# Reading a nanobody interface with a Streptomyces PRC domain protein

The target, a PRC domain containing protein from Streptomyces (possibly one domain of it): MWTAPEQLDGPLGDDVIGYDVQAPDGSVGPVVRLSPVPGFDHLVIDAGVWKFGRSVVVPAGMVTAVEHGERVIKVRCTREEIKDAPRFERDQDTGDLFYLRRLGAHYESLTAAAG

The starting nanobody: QVQLVESGGGLVQPGGSLRLSCAASGFSIDDDSVLYVGWFRQAPGQGLEAVAAIIVISGNTYYADSVKGRFTISRDNSKNTLYLQMNSLRAEDTAVYYCAARPLVDREYGDTFDYWGQGTLVTVSS

The site is built largely from target strands, including Gly18 to Asp20, Gly29 to Val32, Asp46 and Arg71, beside a loop bearing Val49 and Phe52. The binder's CDR2 lies across the Asp20 region, its CDR1 meets target Pro30, and its CDR3 reaches target Asp46. Numbering is sequential along each chain, without an antibody scheme.

Every structure and outcome here comes from computation, and none has been measured in an assay. Each trial is compared with the reference, the best design so far.

## Trial 1: p.Asp114Thr

Q: What follows when Asp114 in the binder's CDR3 becomes threonine?

A: The predicted effect is positive, and the swap enters the reference. Aspartate has no steady partner, whereas threonine rests against target Phe52. A neutral side chain with a methyl group plausibly suits an aromatic ring better than a carboxylate does. Among other gains, binder Tyr62 forms a hydrogen bond to the backbone of target Val49.

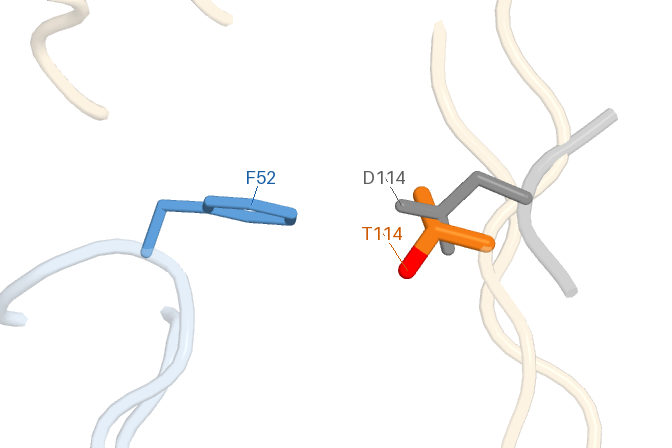
The p.Asp114Thr swap beside target Phe52, with the old side chain gray, the new one orange and the target's residues blue. Here and below, any dashes link polar atoms that lie close in one sampled model; the description keeps to bonds found in a majority of the models.

## Trial 2: p.Ser58Asp

Q: How does aspartate fare in place of CDR2's Ser58?

A: It is predicted to weaken binding greatly. Serine sits at the fringe of target Asp20, Glu70 and Arg71. The variant cannot be placed reliably, but repulsion from the two acids, or simple crowding, is a reasonable inference.

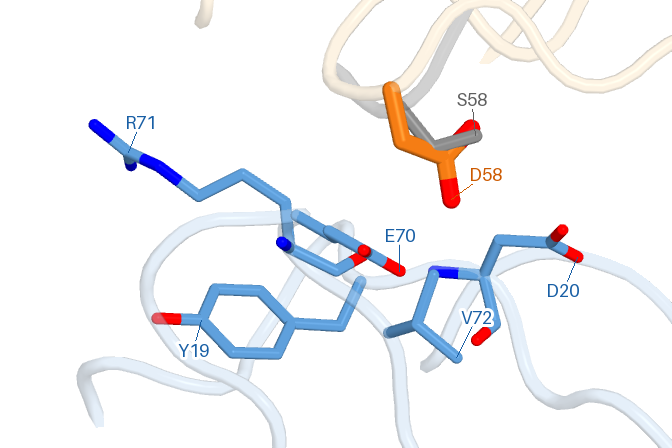
The p.Ser58Asp variant laid onto the earlier design's pose, near target Asp20, Glu70 and Arg71.

## Trial 3: p.Ile57Asn

Q: And if the binder's neighbouring Ile57 becomes asparagine?

A: This swap is expected to hurt. Isoleucine lies against target Gly18, Tyr19 and Arg71; with asparagine, the binding arrangement is uncertain. Lost packing may contribute, though the contacts do not settle the cause.

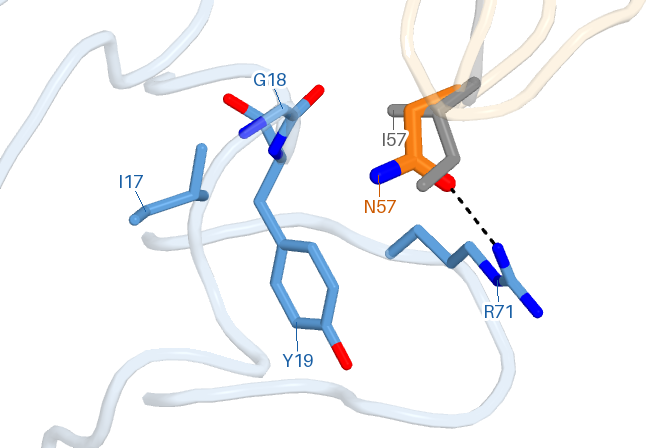
The p.Ile57Asn swap with target Gly18, Tyr19 and Arg71.

## Trial 4: p.Arg102Gly

Q: What does glycine do in place of Arg102 in CDR3?

A: The predicted effect is strongly negative. Arginine lies against target Asp46 and forms a salt bridge with it. Glycine offers no charge and may loosen the loop, either of which could explain why no dependable complex emerges.

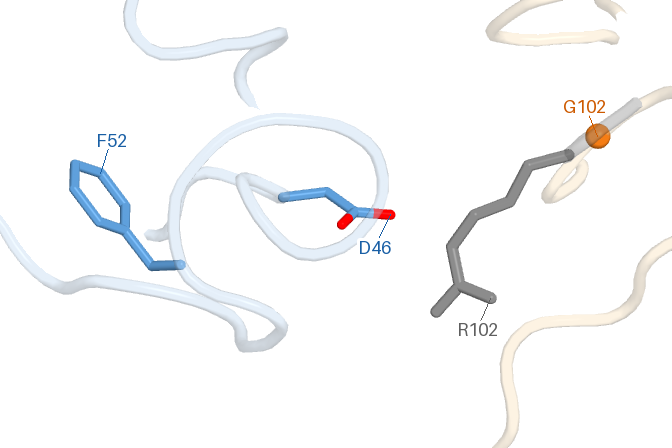
The p.Arg102Gly swap with target Asp46 and Phe52.

## Trial 5: p.Asn60Lys/p.Arg102Gln

Q: What if binder Asn60 becomes lysine while Arg102 becomes glutamine?

A: Together they are predicted to impair binding severely, and the variant's placement is unclear. The reference uses Asn60 to hydrogen-bond to target Asp20, and Arg102 to pair with target Asp46. Losing that charge pair would fit the previous trial, but the two swaps cannot be judged separately.

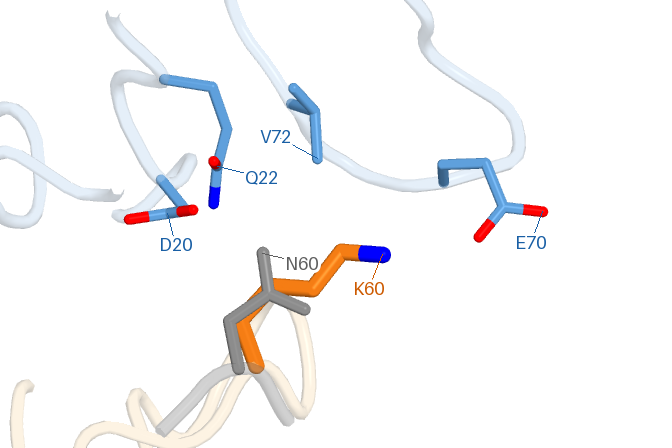
The p.Asn60Lys swap with target Asp20, Gln22, Glu70 and Val72.

## Trial 6: p.Gly110Tyr

Q: How does the design respond to tyrosine at CDR3's Gly110?

A: A large loss of binding is predicted. Glycine only grazes target Val32 and Arg33, and the variant has no trustworthy docking. The ring may lack room, or the loop may need a backbone shape that favors glycine.

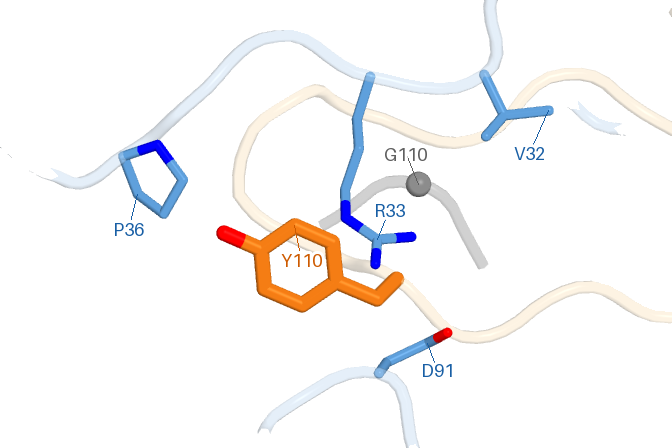
The p.Gly110Tyr swap with target Val32, Arg33, Pro36 and Asp91.

## Trial 7: p.Ile55Phe/p.Ile57Lys

Q: What comes of changing two CDR2 isoleucines, Ile55 to phenylalanine and Ile57 to lysine?

A: The pair is predicted to strengthen binding, and both swaps are carried forward. Phe55 keeps the contacts with target Asp20, Gly29 and Pro30 and also reaches Val49. Lys57 preserves the packing on target Gly18, Tyr19 and Arg71 while adding hydrogen bonds to the backbone of Asp15 and Ile17, as its hydrocarbon stem and amino tip allow.

Elsewhere, binder Asp32 gains a salt bridge to target Arg71, while binder Arg107 and Thr114 lose contacts. Neither swap can take the credit alone.

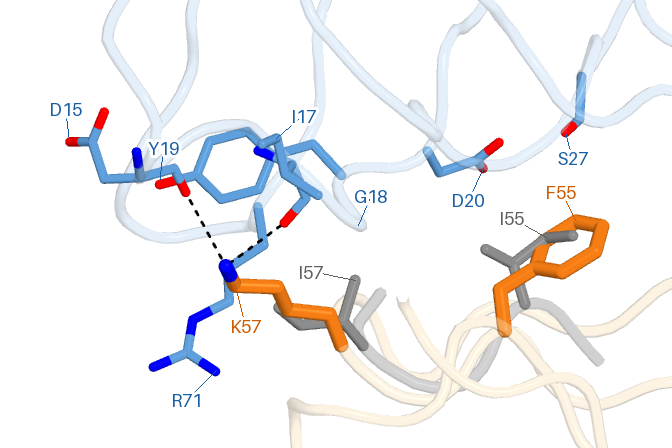
The p.Ile55Phe/p.Ile57Lys swaps with target Asp15, Ile17, Gly18, Asp20 and Arg71.

## Trial 8: p.Tyr62Ile

Q: What happens when isoleucine replaces CDR2's Tyr62?

A: The predicted effect is about neutral, so the reference keeps tyrosine. Isoleucine gives up the hydrogen bond to the backbone of target Val49, but still touches that residue and adds target Trp50. The new nonpolar contact may roughly offset the losses.

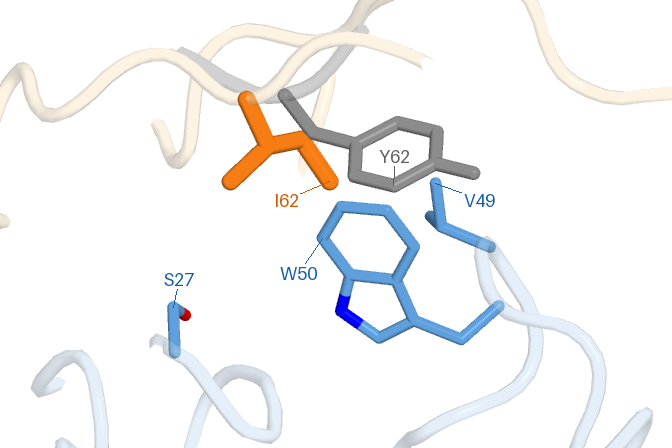
The p.Tyr62Ile swap with target Ser27, Val49 and Trp50.

## Trial 9: p.Pro103Ile

Q: And isoleucine in place of Pro103 in CDR3?

A: This is expected to help, and it joins the reference. Neither residue holds a steady contact with the target, so the effect is probably indirect, perhaps a loop resettling once proline's constraint is gone. Binder Arg107 regains a hydrogen bond to the backbone of target Asp14 and contact with Ile17, and binder Thr114 returns to target Phe52. The losses include the salt bridge from binder Asp32 and the bond from Lys57 to target Asp15.

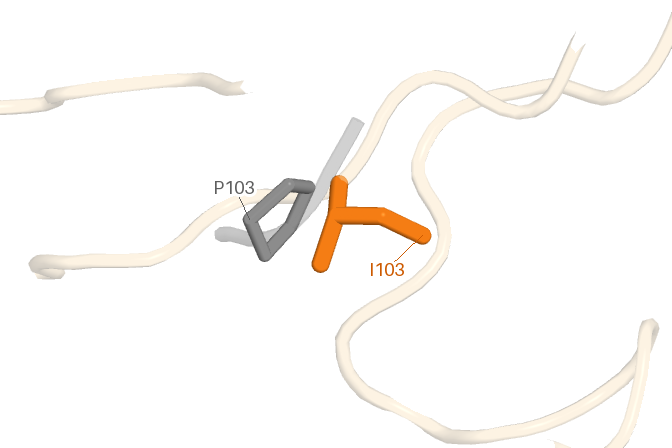
The p.Pro103Ile swap, with no target residue close enough to be drawn.

## Trial 10: p.Thr114Asp

Q: In this changed setting, what does returning binder Thr114 to aspartate do?

A: The reversal is predicted to weaken binding. Aspartate only skims target Phe52, and binder Tyr62 loses its hydrogen bond to target Val49. This mirrors the first trial and supports a preference for threonine beside the ring.

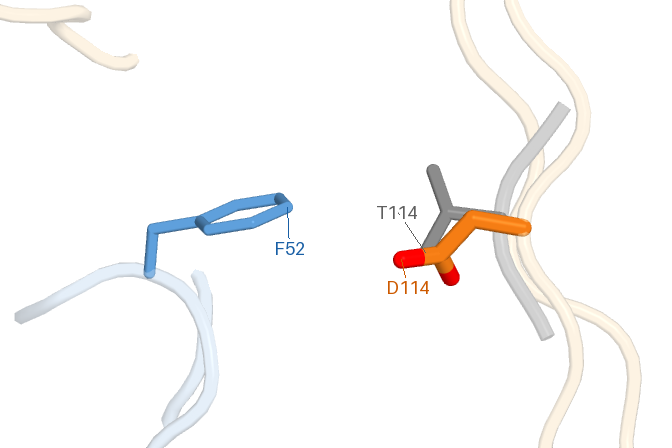
The p.Thr114Asp swap beside target Phe52.

## Trial 11: p.Ser58Arg

Q: How does arginine fare at binder Ser58?

A: It is expected to hurt badly. Where serine makes only glancing contact, arginine forms a salt bridge with target Asp20 and leans on Val72. However, binder Phe55 loses target Asp20 and Gly29. Since both charges fare poorly here, limited room is a likelier shared cause than the sign of the charge.

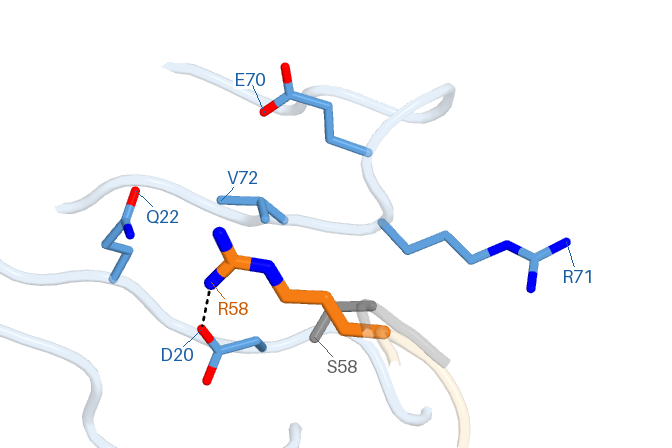
The p.Ser58Arg swap with target Asp20, Glu70 and Val72.

## Trial 12: p.Leu35Trp

Q: What if Leu35 in CDR1 becomes tryptophan?

A: Predicted binding falls sharply. Leucine sits against target Pro30, while the variant finds no convincing position. The much larger indole probably does not fit against this strand.

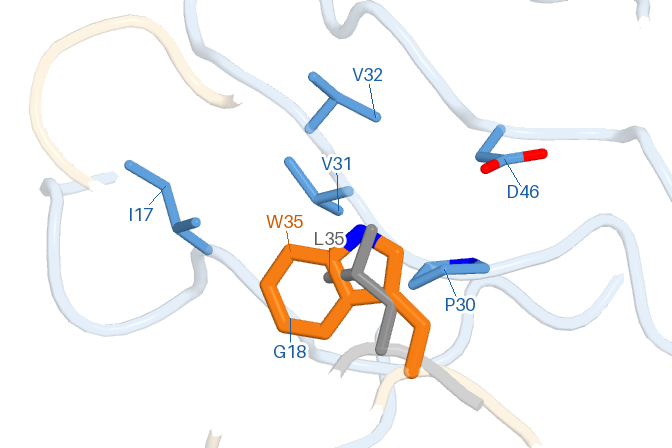
The p.Leu35Trp swap with target Pro30, Val31, Val32 and Asp46.

## Trial 13: p.Lys57Trp/p.Glu108Trp

Q: What do tryptophans at both binder Lys57 and Glu108 bring?

A: Their joint predicted effect is negative. Trp57 covers target Gly18, Tyr19 and Arg71 but lacks lysine's hydrogen bond to the backbone of Ile17. Glu108 only brushes target Arg33, and Trp108 finds no lasting partner. Either swap could be responsible.

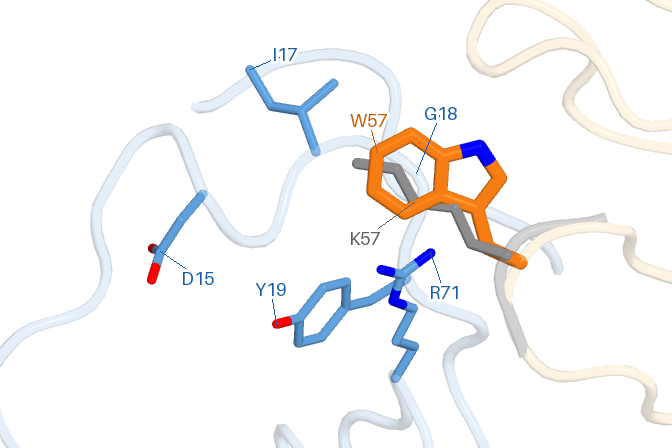
The p.Lys57Trp swap with target Ile17, Gly18, Tyr19 and Arg71.

## Trial 14: p.Tyr62Ile

Q: With Ile103 now in the binder, how does isoleucine compare with Tyr62?

A: This time it is predicted to impair binding. The local trade is the same: a hydrogen bond to target Val49 for contact with Trp50. Now, though, binder Thr114 and Trp116 both lose target Phe52, and binder Arg107 loses its bond to target Asp14. A swap's cost apparently depends on the rest of the interface.

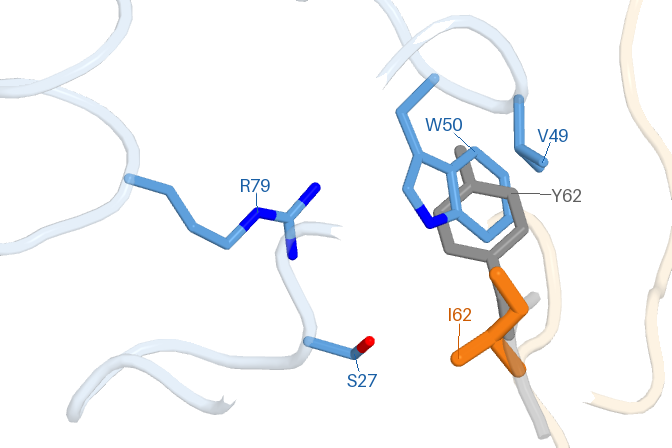
The p.Tyr62Ile swap with target Ser27, Val49, Trp50 and Arg79.

## Trial 15: p.Lys57Ala

Q: What results from alanine at binder Lys57?

A: Predicted binding is essentially unchanged, and lysine stays. Alanine keeps only the contact with target Arg71, but binder Ser58 gains a hydrogen bond to target Asp20, which may compensate. Lysine's contacts thus look dispensable, and lost packing alone is a doubtful explanation for the earlier asparagine result.

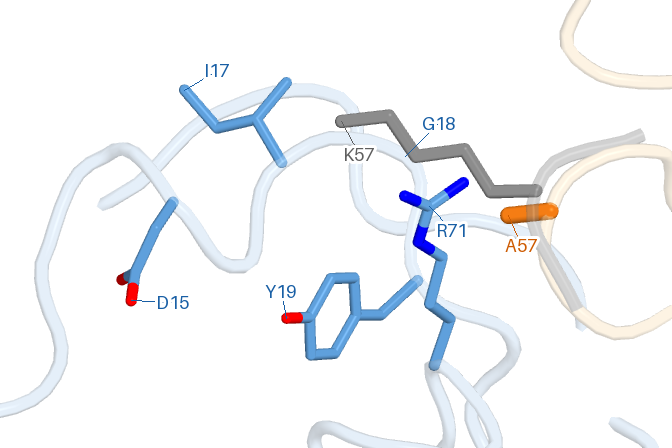
The p.Lys57Ala swap with target Ile17, Gly18 and Arg71.

## Trial 16: p.Tyr62Met/p.Thr112Tyr

Q: What happens when binder Tyr62 becomes methionine and CDR3's Thr112 becomes tyrosine?

A: The combination is predicted to weaken binding substantially, with no reliable arrangement to inspect. Methionine cannot supply tyrosine's hydrogen bond to target Val49, and a ring at 112 may crowd target Val32 and Asp46, which threonine just reaches. Their shares of the loss are unknown.

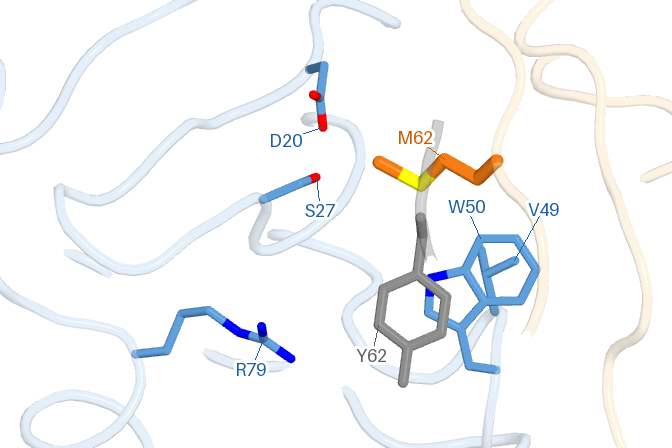
The p.Tyr62Met swap with target Asp20, Ser27, Val49 and Trp50.

## The resulting design: p.Ile55Phe/p.Ile57Lys/p.Pro103Ile/p.Asp114Thr

The best design overall is the one from trial 9: QVQLVESGGGLVQPGGSLRLSCAASGFSIDDDSVLYVGWFRQAPGQGLEAVAAIFVKSGNTYYADSVKGRFTISRDNSKNTLYLQMNSLRAEDTAVYYCAARILVDREYGDTFTYWGQGTLVTVSS

It is predicted to bind far better than the start, although confidence in its modelled interface is moderate.

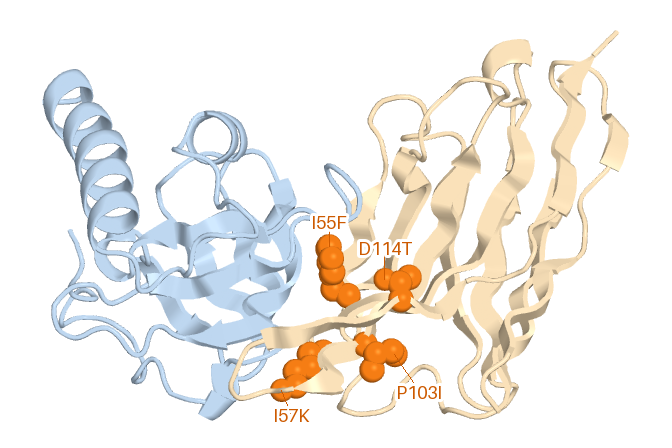
The whole final complex, with the target pale blue, the binder pale orange and the side chains that differ from the start as orange spheres.

## What this target wants from a binder

The predictions favor nonpolar contact over target Pro30 and Val49, supplied by binder Leu35, Ala50, Phe55 and Tyr62, the last also hydrogen-bonding to the target backbone. Beside target Phe52 and binder Trp116, they prefer threonine to aspartate at 114. The target's acids have polar partners: binder Arg102 for Asp46 and Asn60 for Asp20, though Asn60 is never tested alone.

In the binder, Phe55 and Lys57 are favored as a pair, with alanine about as good at 57. Isoleucine is preferred to proline at 103, probably through the shape of CDR3.

The predictions argue against removing Arg102, placing asparagine at 57, replacing the small Ser58 with aspartate or arginine, and putting large rings at 35 or 110. Even a new salt bridge can accompany weaker predicted binding when neighbouring packing is lost.